# Designing a helical minibinder for an Amphi-Trp domain

A tryptophan, carried on a strand beside the target's helices, was the most distinctive residue of this site. The target was an Amphi-Trp domain-containing protein from Chloroflexota, possibly represented here by a single domain, and the binder was a 68-residue minibinder. All structures and binding effects below came from model predictions, and none should be taken as an experimental finding.

Target sequence: MSQNKEPQHKYFNLKSQDLKTQLQNLENYISIASKEKIEIWIDSDQETFLAIAPLKAVTAKLKCSILEVEKGIWRIKLSSY

Starting binder: DEDDFEIFYKFAKRAARRIAEKAKEKGNEDISKEIEEILEKLEEVEDEEVFEAIMEIEARIAEEFILA

Here is the predicted structure of the unmutated complex.
């Protein structure tokens, strides 16, 4: 059993939610990632969210990466240093 | 990672243009000009730390303007 290679993460799918809701949820996700030291995965389909979320993560001293998981849907991963 | 920066840069520029367009539609020329200055600085940025500082300003404006 190879459980020691995969970090724990929490997954949140914001697809089809409006931008205001996505940004409000982002604040909670950043807090969770910072305090609990877990990786947070966020899927989004809105360009303004995708422009803002990495900057908010970096400002909160989190690592951030992004990849396209489906056409037009991007996954942002937040983790602690 | 540099690939992540290219993606963030792409979205940052597109979001800034949309914010500037929306500000102009609402008659907020001061905000539109501020965003256009951010776009100009983004084209000149070579330093990751300066890029992040500029984008923090864009995110603040987007939150105040789009979400208000």
């Amino acid at each position: 059993m190879s459980q020691n290679k995969e970090p724990q993460h929490k997954y949140f799918n914001l697809k089809s939610q409006d931008l205001k809701t996505q940004l409000q949820n982002l604040e909670n996700y950043i807090s969770i990632a910072s305090k609990e030291k877990i990786e947070i995965w966020i899927d989004s389909d809105q360009e303004t969210f995708l422009a803002i979320a990495p900057l908010k993560a970096v400002t909160a001293k989190l690592k951030c990466s992004i990849l396209e998981v489906e056409k037009g849907i991007w996954r942002i991963k937040l983790s602690s240093y | 990672d540099e690939d992540d920066f290219e993606i963030f840069y792409k979205f940052a520029k597109r979001a800034a243009r949309r914010i500037a367009e929306k500000a102009k539609e609402k008659g907020n020329e001061d905000i539109s000009k501020e965003i256009e200055e951010i776009l100009e600085k983004l084209e000149e940025v070579e330093d990751e730390e300066v890029f992040e500082a500029i984008m923090e300003i864009e995110a603040r404006i987007a939150e105040e303007f789009i979400l208000a």

Each round made one or two swaps in the template, meaning the best design so far, and was judged against it. The first template was the starting binder, which the model could not place on the target with confidence.

## The start of helix 1 and the target's strand

Round 1 made the swap D4V, and predicted affinity fell. Valine replaced a negative charge near the start of the binder's first helix with a small, branched hydrocarbon. Neither version had a reliable binding pose, so there were no contacts to explain the drop. The starting binder remained the template.

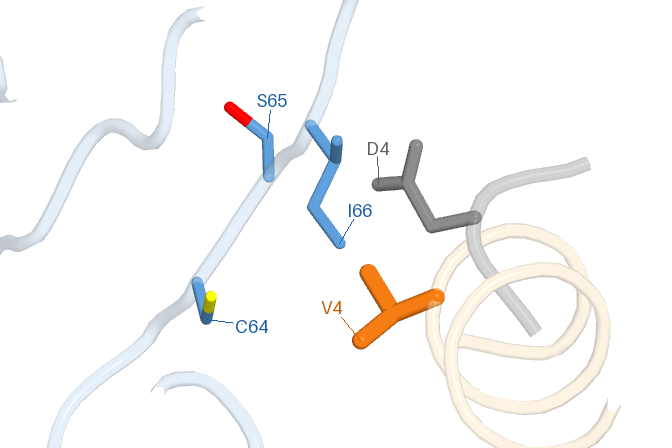
D4V beside target Cys64, Ser65 and Ile66, with the old side chain in gray, the new one in orange and the target's residues in blue. Here and below, any dashes link polar atoms that lie close in one sampled model; some don't hold up in repeat predictions, and the text doesn't count them.

Round 2 tried D4Q, and predicted affinity rose sharply. The binder now took up a defined position, with Gln4 resting against target Ser65 and hydrogen bonding to the backbone of target Ile66. Glutamine reaches farther than aspartate or valine, and its side chain can donate a hydrogen bond, which theirs cannot. That probably suited the exposed backbone of a strand. Gln4 entered the template.

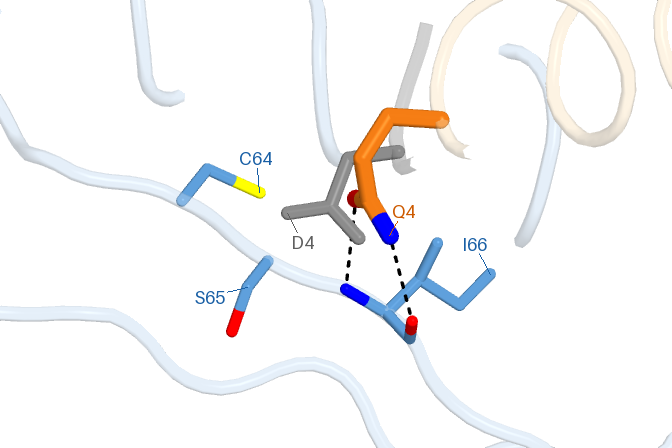
D4Q beside target Cys64, Ser65 and Ile66.

## The helical face and the surface around Trp74

With R14M in round 3 came a large fall in predicted affinity. The binder's Arg14 had both lain against target Glu47 and formed a salt bridge with it. Methionine kept the touch but had no charge to offer, and the binder's Ile66 also lost contact with target Lys20. The charge pair seemed to matter more than simply having a long side chain there, and Arg14 stayed.

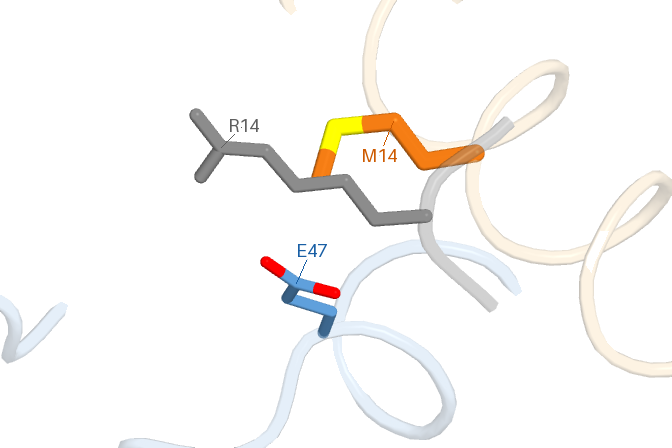
R14M with target Glu47.

In round 4, I66E sent predicted affinity far down. The binder's Ile66, near the end of helix 3, had nestled against target Leu19, Lys20 and Leu23, whereas the glutamate variant could not be placed reliably. A nearby lysine might seem to invite an acid, but this patch consisted of two leucines and a lysine whose stem is also hydrocarbon. Burying a charge against it was probably costly, and the swap was discarded.

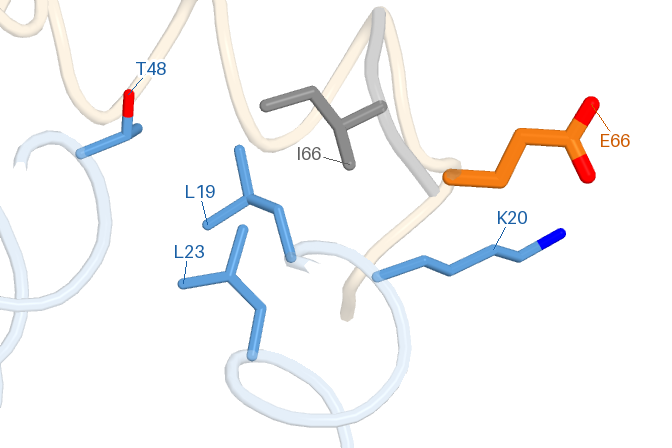
I66E, laid onto the earlier design's pose, with target Leu19, Lys20, Leu23 and Thr48.

Round 5 introduced I7F, which lowered predicted affinity steeply. Ile7, on the binder's first helix, had fitted against target Ile66 and Trp74. With phenylalanine, the pose became uncertain. Both side chains are hydrophobic, so the likelier problem was shape, with a broad, rigid ring unable to sit where the branched isoleucine had. The template kept Ile7.

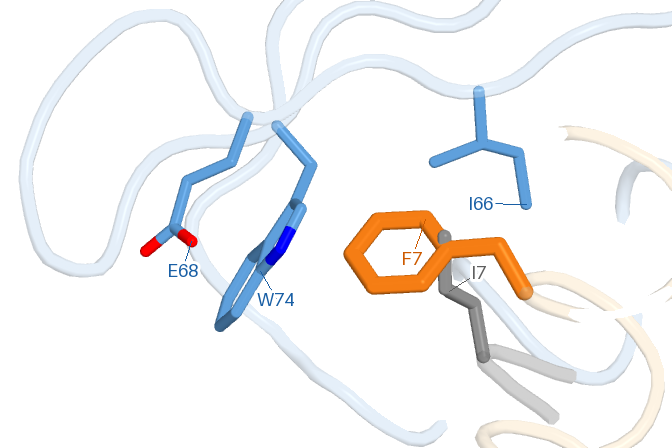
I7F with target Ile66, Glu68 and Trp74.

Predicted affinity dropped heavily in round 6, on the swap F11Y. The binder's Phe11 had spanned the target's helix and strands, touching Glu47, Leu50, Ala51, Ile66 and Trp74. Tyrosine adds only a hydroxyl, yet it left the model without a dependable pose. The ring apparently occupied a snug, mostly nonpolar space with no room or partner for a polar tip, so Phe11 was retained.

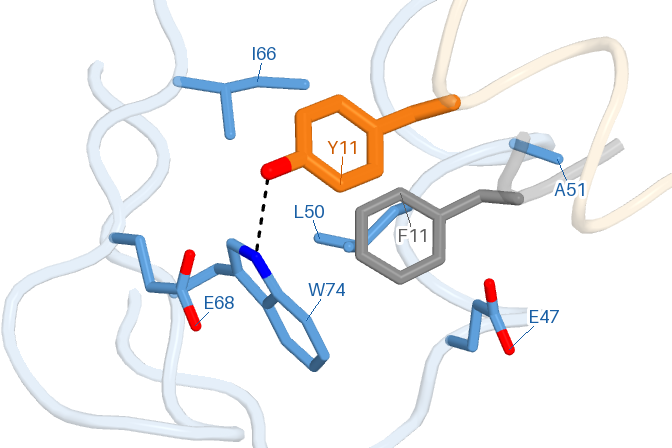
F11Y among target Glu47, Leu50, Ala51, Ile66, Glu68 and Trp74.

## Behind the contact surface

Round 7 tested F65I, and predicted affinity climbed substantially. Position 65, on the binder's third helix, made no lasting contact with the target as either phenylalanine or isoleucine, so contacts did not explain the gain. The smaller side chain may have changed how the binder's helices settled together. Ile65 joined Gln4 in the template.

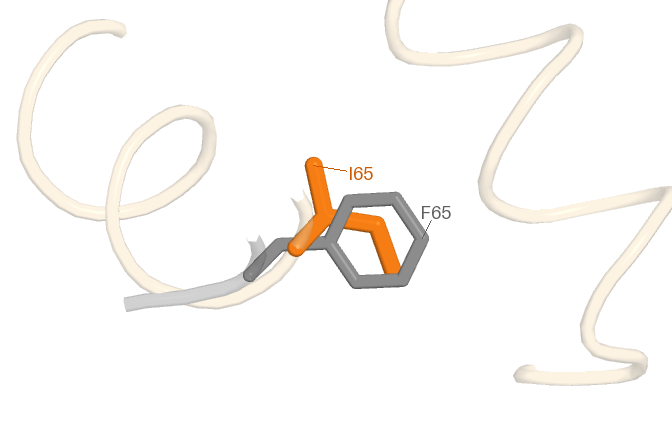
F65I, with no target residue close enough to be drawn.

Round 8 brought I19V and a steep decline in predicted affinity. Neither side chain at this helix 1 position held a steady contact with the target, but the interface shifted elsewhere. The binder's Phe8 picked up target Cys64, while its Met55, Glu56 and Ala59 lost target Ala51, Leu55 and Ile52, respectively. Removing one carbon may have loosened the internal packing that held helix 3 in place. Ile19 was kept.

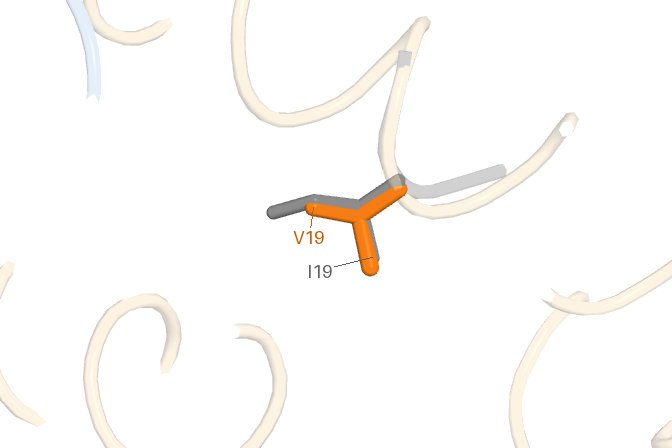
I19V, with the old binder laid onto the new pose and no target residue close enough to be drawn.

## Helix 3 and its neighbours on helix 1

For A59W in round 9, predicted affinity was far below the template's. The binder's small Ala59 had sat against target Ile52. Tryptophan reached target Leu23, Leu55 and Lys56 as well, and the binder's Leu67 gained target Leu23. However, binder Met55 came away from target Ala51, and binder Ile66 from target Lys20. The bulky ring probably wedged helix 3 out of its close fit, and the template stayed as it was.

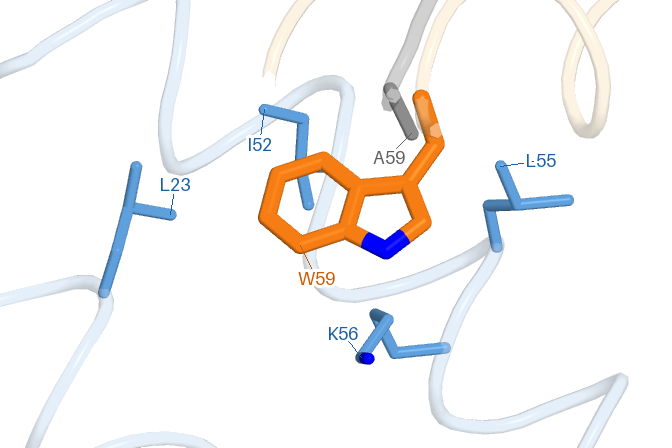
A59W with target Leu23, Ile52, Leu55 and Lys56.

Round 10 paired I7L with A62L, and predicted affinity fell a long way. On helix 1, Leu7 still met target Trp74 but lost the isoleucine's contact with target Ile66. On helix 3, Ala62 had only grazed target Thr48 and Ile52, whereas Leu62 pressed against both and against Leu23. That target leucine also gained the binder's Leu67 and lost the binder's Ile66. A poorer shape at position 7, crowding at 62, or both could have been responsible. Neither swap was kept.

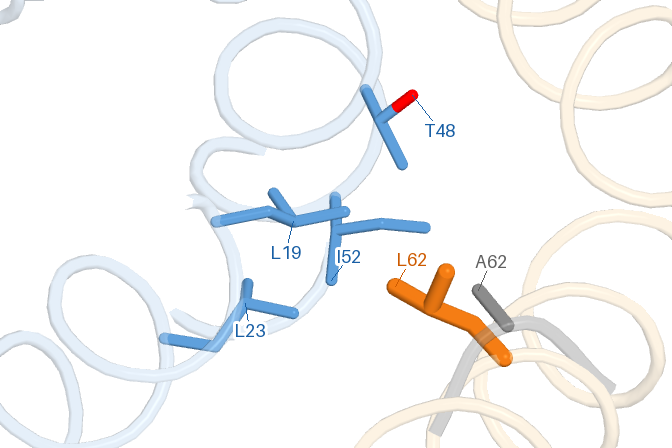
A62L with target Leu19, Leu23, Thr48 and Ile52.

Round 11 made M55F, at a large cost in predicted affinity. The binder's Met55, on helix 3, had lain across target Ala51 and Leu55, but the phenylalanine variant had no trustworthy pose. Methionine is slim and flexible, and could plausibly follow this helical surface in a way that a stiff ring could not. Met55 remained.

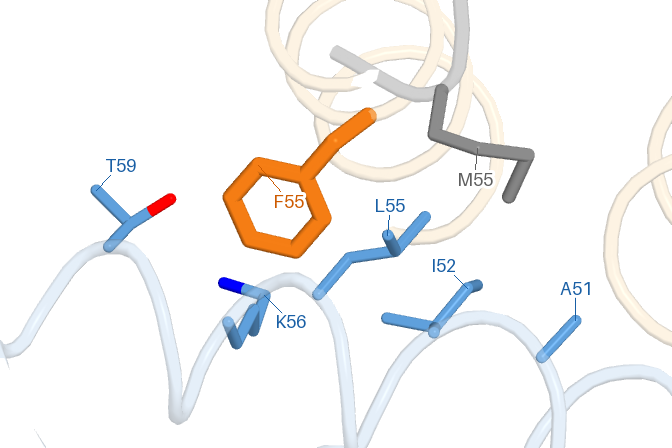
M55F with target Ala51, Ile52, Leu55, Lys56 and Thr59.

Round 12 combined F8W and E52K, and predicted affinity rose. On helix 1, Phe8 had touched target Pro54 and Ile66. Trp8 kept Pro54, gave up Ile66 and spread over target Ala51, Leu55 and Val58. It also hydrogen bonded to the backbone of Ala51, something an indole NH can do and a phenyl ring cannot.

On helix 3, Glu52 had merely brushed target Leu55 and Val58, while Lys52 settled against Val58, presumably through its long hydrocarbon stem. Meanwhile the binder's Phe11 lost contact with target Ile66. Either swap could have contributed to the gain, and since neither was tested alone, the credit could not be divided. Both passed into the template.

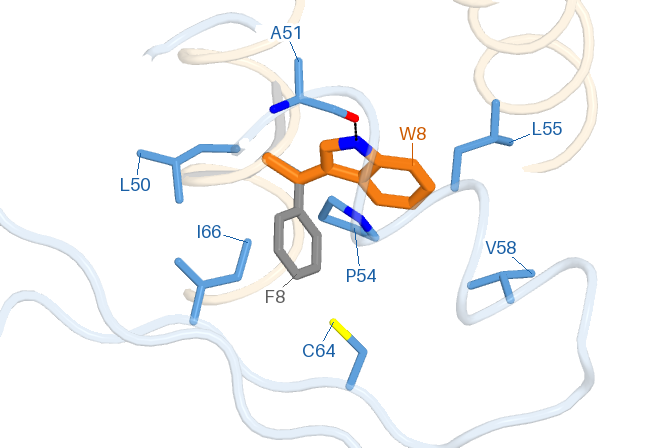
F8W with target Leu50, Ala51, Pro54, Leu55, Val58, Cys64 and Ile66.

## The hydrophobic patches at Trp74 and Leu23

Predicted affinity fell sharply when round 13 joined F11E to A59S. In the template, Phe11 touched target Glu47, Leu50, Ala51 and Trp74, and Ala59 touched target Ile52. The double variant could not be positioned with confidence. Both swaps put polar groups against nonpolar surface, and Glu11 would also have brought a like charge near target Glu47. Their separate effects were unknown, and both were dropped.

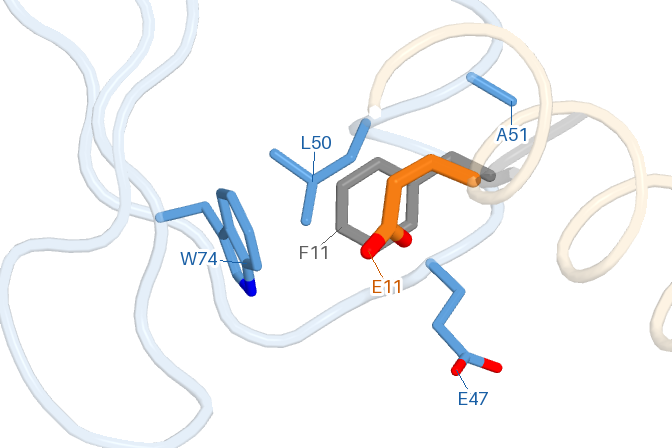
F11E, laid onto the earlier design's pose, with target Glu47, Leu50, Ala51 and Trp74.

Round 14 tried F11I together with E58A, and the fall in predicted affinity was again large. Ile11 still reached target Glu47, Leu50 and Trp74, but not Ala51. On helix 3, the faint contact between Glu58 and target Ala51 disappeared with alanine. The binder's Met55 lost Ala51 too, and its Lys52 lost target Val58. The smaller side chains may have left the area around Ala51 underfilled, though neither could be singled out. The template was unchanged.

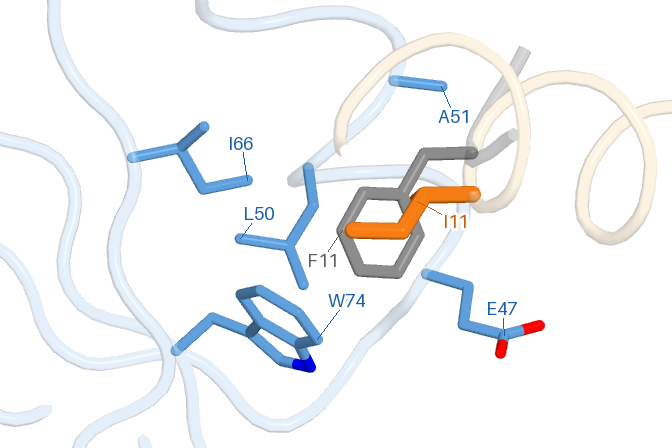
F11I with target Glu47, Leu50, Ala51, Ile66 and Trp74.

After L67F in round 15, predicted affinity held about level. Leu67, near the binder's C-terminus, had touched target Lys20, and phenylalanine extended this to target Leu23 and Gln24. The rim of the interface seemed to have room for a ring, but the wider contact brought no clear benefit. Leu67 stayed in the template.

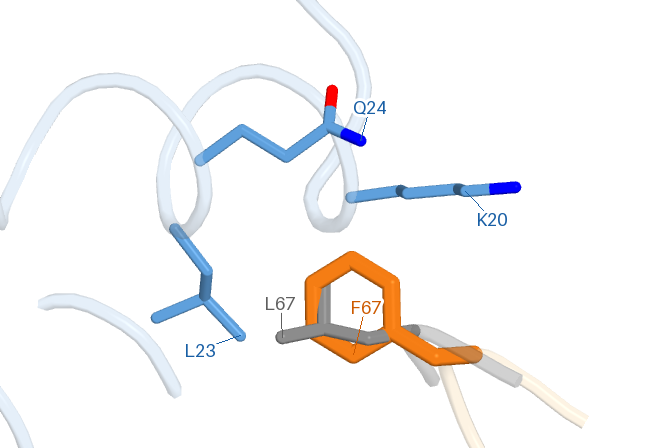
L67F with target Lys20, Leu23 and Gln24.

Round 16 returned to binder position 66 with I66D, and predicted affinity plunged. The isoleucine's fit against target Leu19, Lys20 and Leu23 gave way to an uncertain pose, as it had with glutamate. Two acids of different length had now fared alike, suggesting that this patch needed nonpolar cover more than a partner for its lysine. The isoleucine was retained.

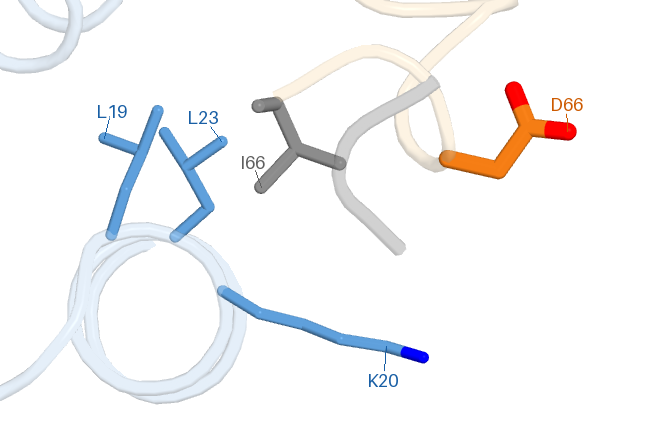
I66D with target Leu19, Lys20 and Leu23.

In round 17, F11D lowered predicted affinity by a wide margin. With aspartate in place of the ring that had touched target Glu47, Leu50, Ala51 and Trp74, no reliable pose emerged. A short acid would leave the hydrophobic surface uncovered and probably repel Glu47. Every replacement of Phe11, alone or in a pair, was consistent with a space suited to a plain aromatic ring, and the swap was set aside.

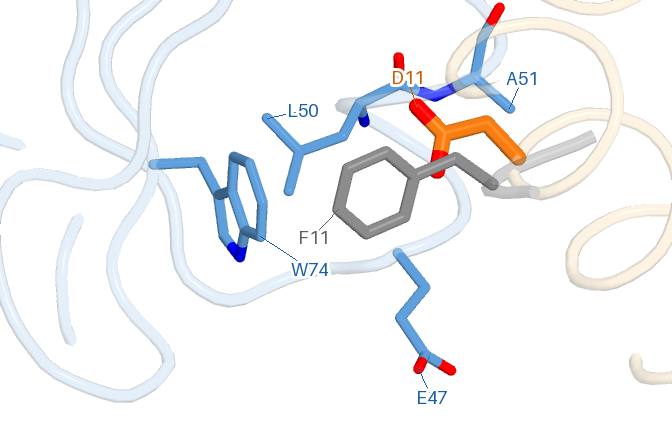
F11D, laid onto the earlier design's pose, with target Glu47, Leu50, Ala51 and Trp74.

## The whole interface

The best design was the template from round 12, carrying D4Q, F8W, E52K and F65I. Its predicted affinity was far above that of the starting binder, and its interface was modelled with confidence.

Final binder: DEDQFEIWYKFAKRAARRIAEKAKEKGNEDISKEIEEILEKLEEVEDEEVFKAIMEIEARIAEEIILA

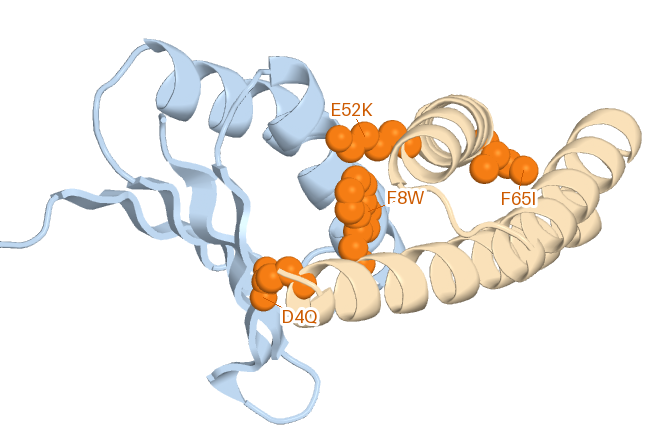
The final complex, with the target in pale blue, the binder in pale orange and the side chains that differ from the start as orange spheres.

On binder helix 1, the predictions favored a branched Ile7 and an unsubstituted Phe11 ring against target Trp74, with Gln4 hydrogen bonding to the backbone of target Ile66. They favored a positive charge facing target Glu47, where both Arg14 and Arg18 formed salt bridges. Trp8 and Lys52, the latter on helix 3, were favored as a pair over the target surface from Ala51 to Val58.

Along the rest of helix 3, the predictions favored a flexible Met55, a small Ala59 against target Ile52, and a hydrophobic Ile66 against target Leu19, Lys20 and Leu23. Binder Glu63 added a salt bridge to target Lys56, though it was never varied. Behind the interface, isoleucine was preferred at binder positions 19 and 65.

The changes to avoid, by these predictions, were acids at binder positions 11 and 66, a hydroxyl on the ring at 11, loss of the charge at 14, and aromatic bulk at 7, 55 or 59. Touching more of the target was not enough in itself, and the favored side chains were those that appeared to fit without displacing their neighbours.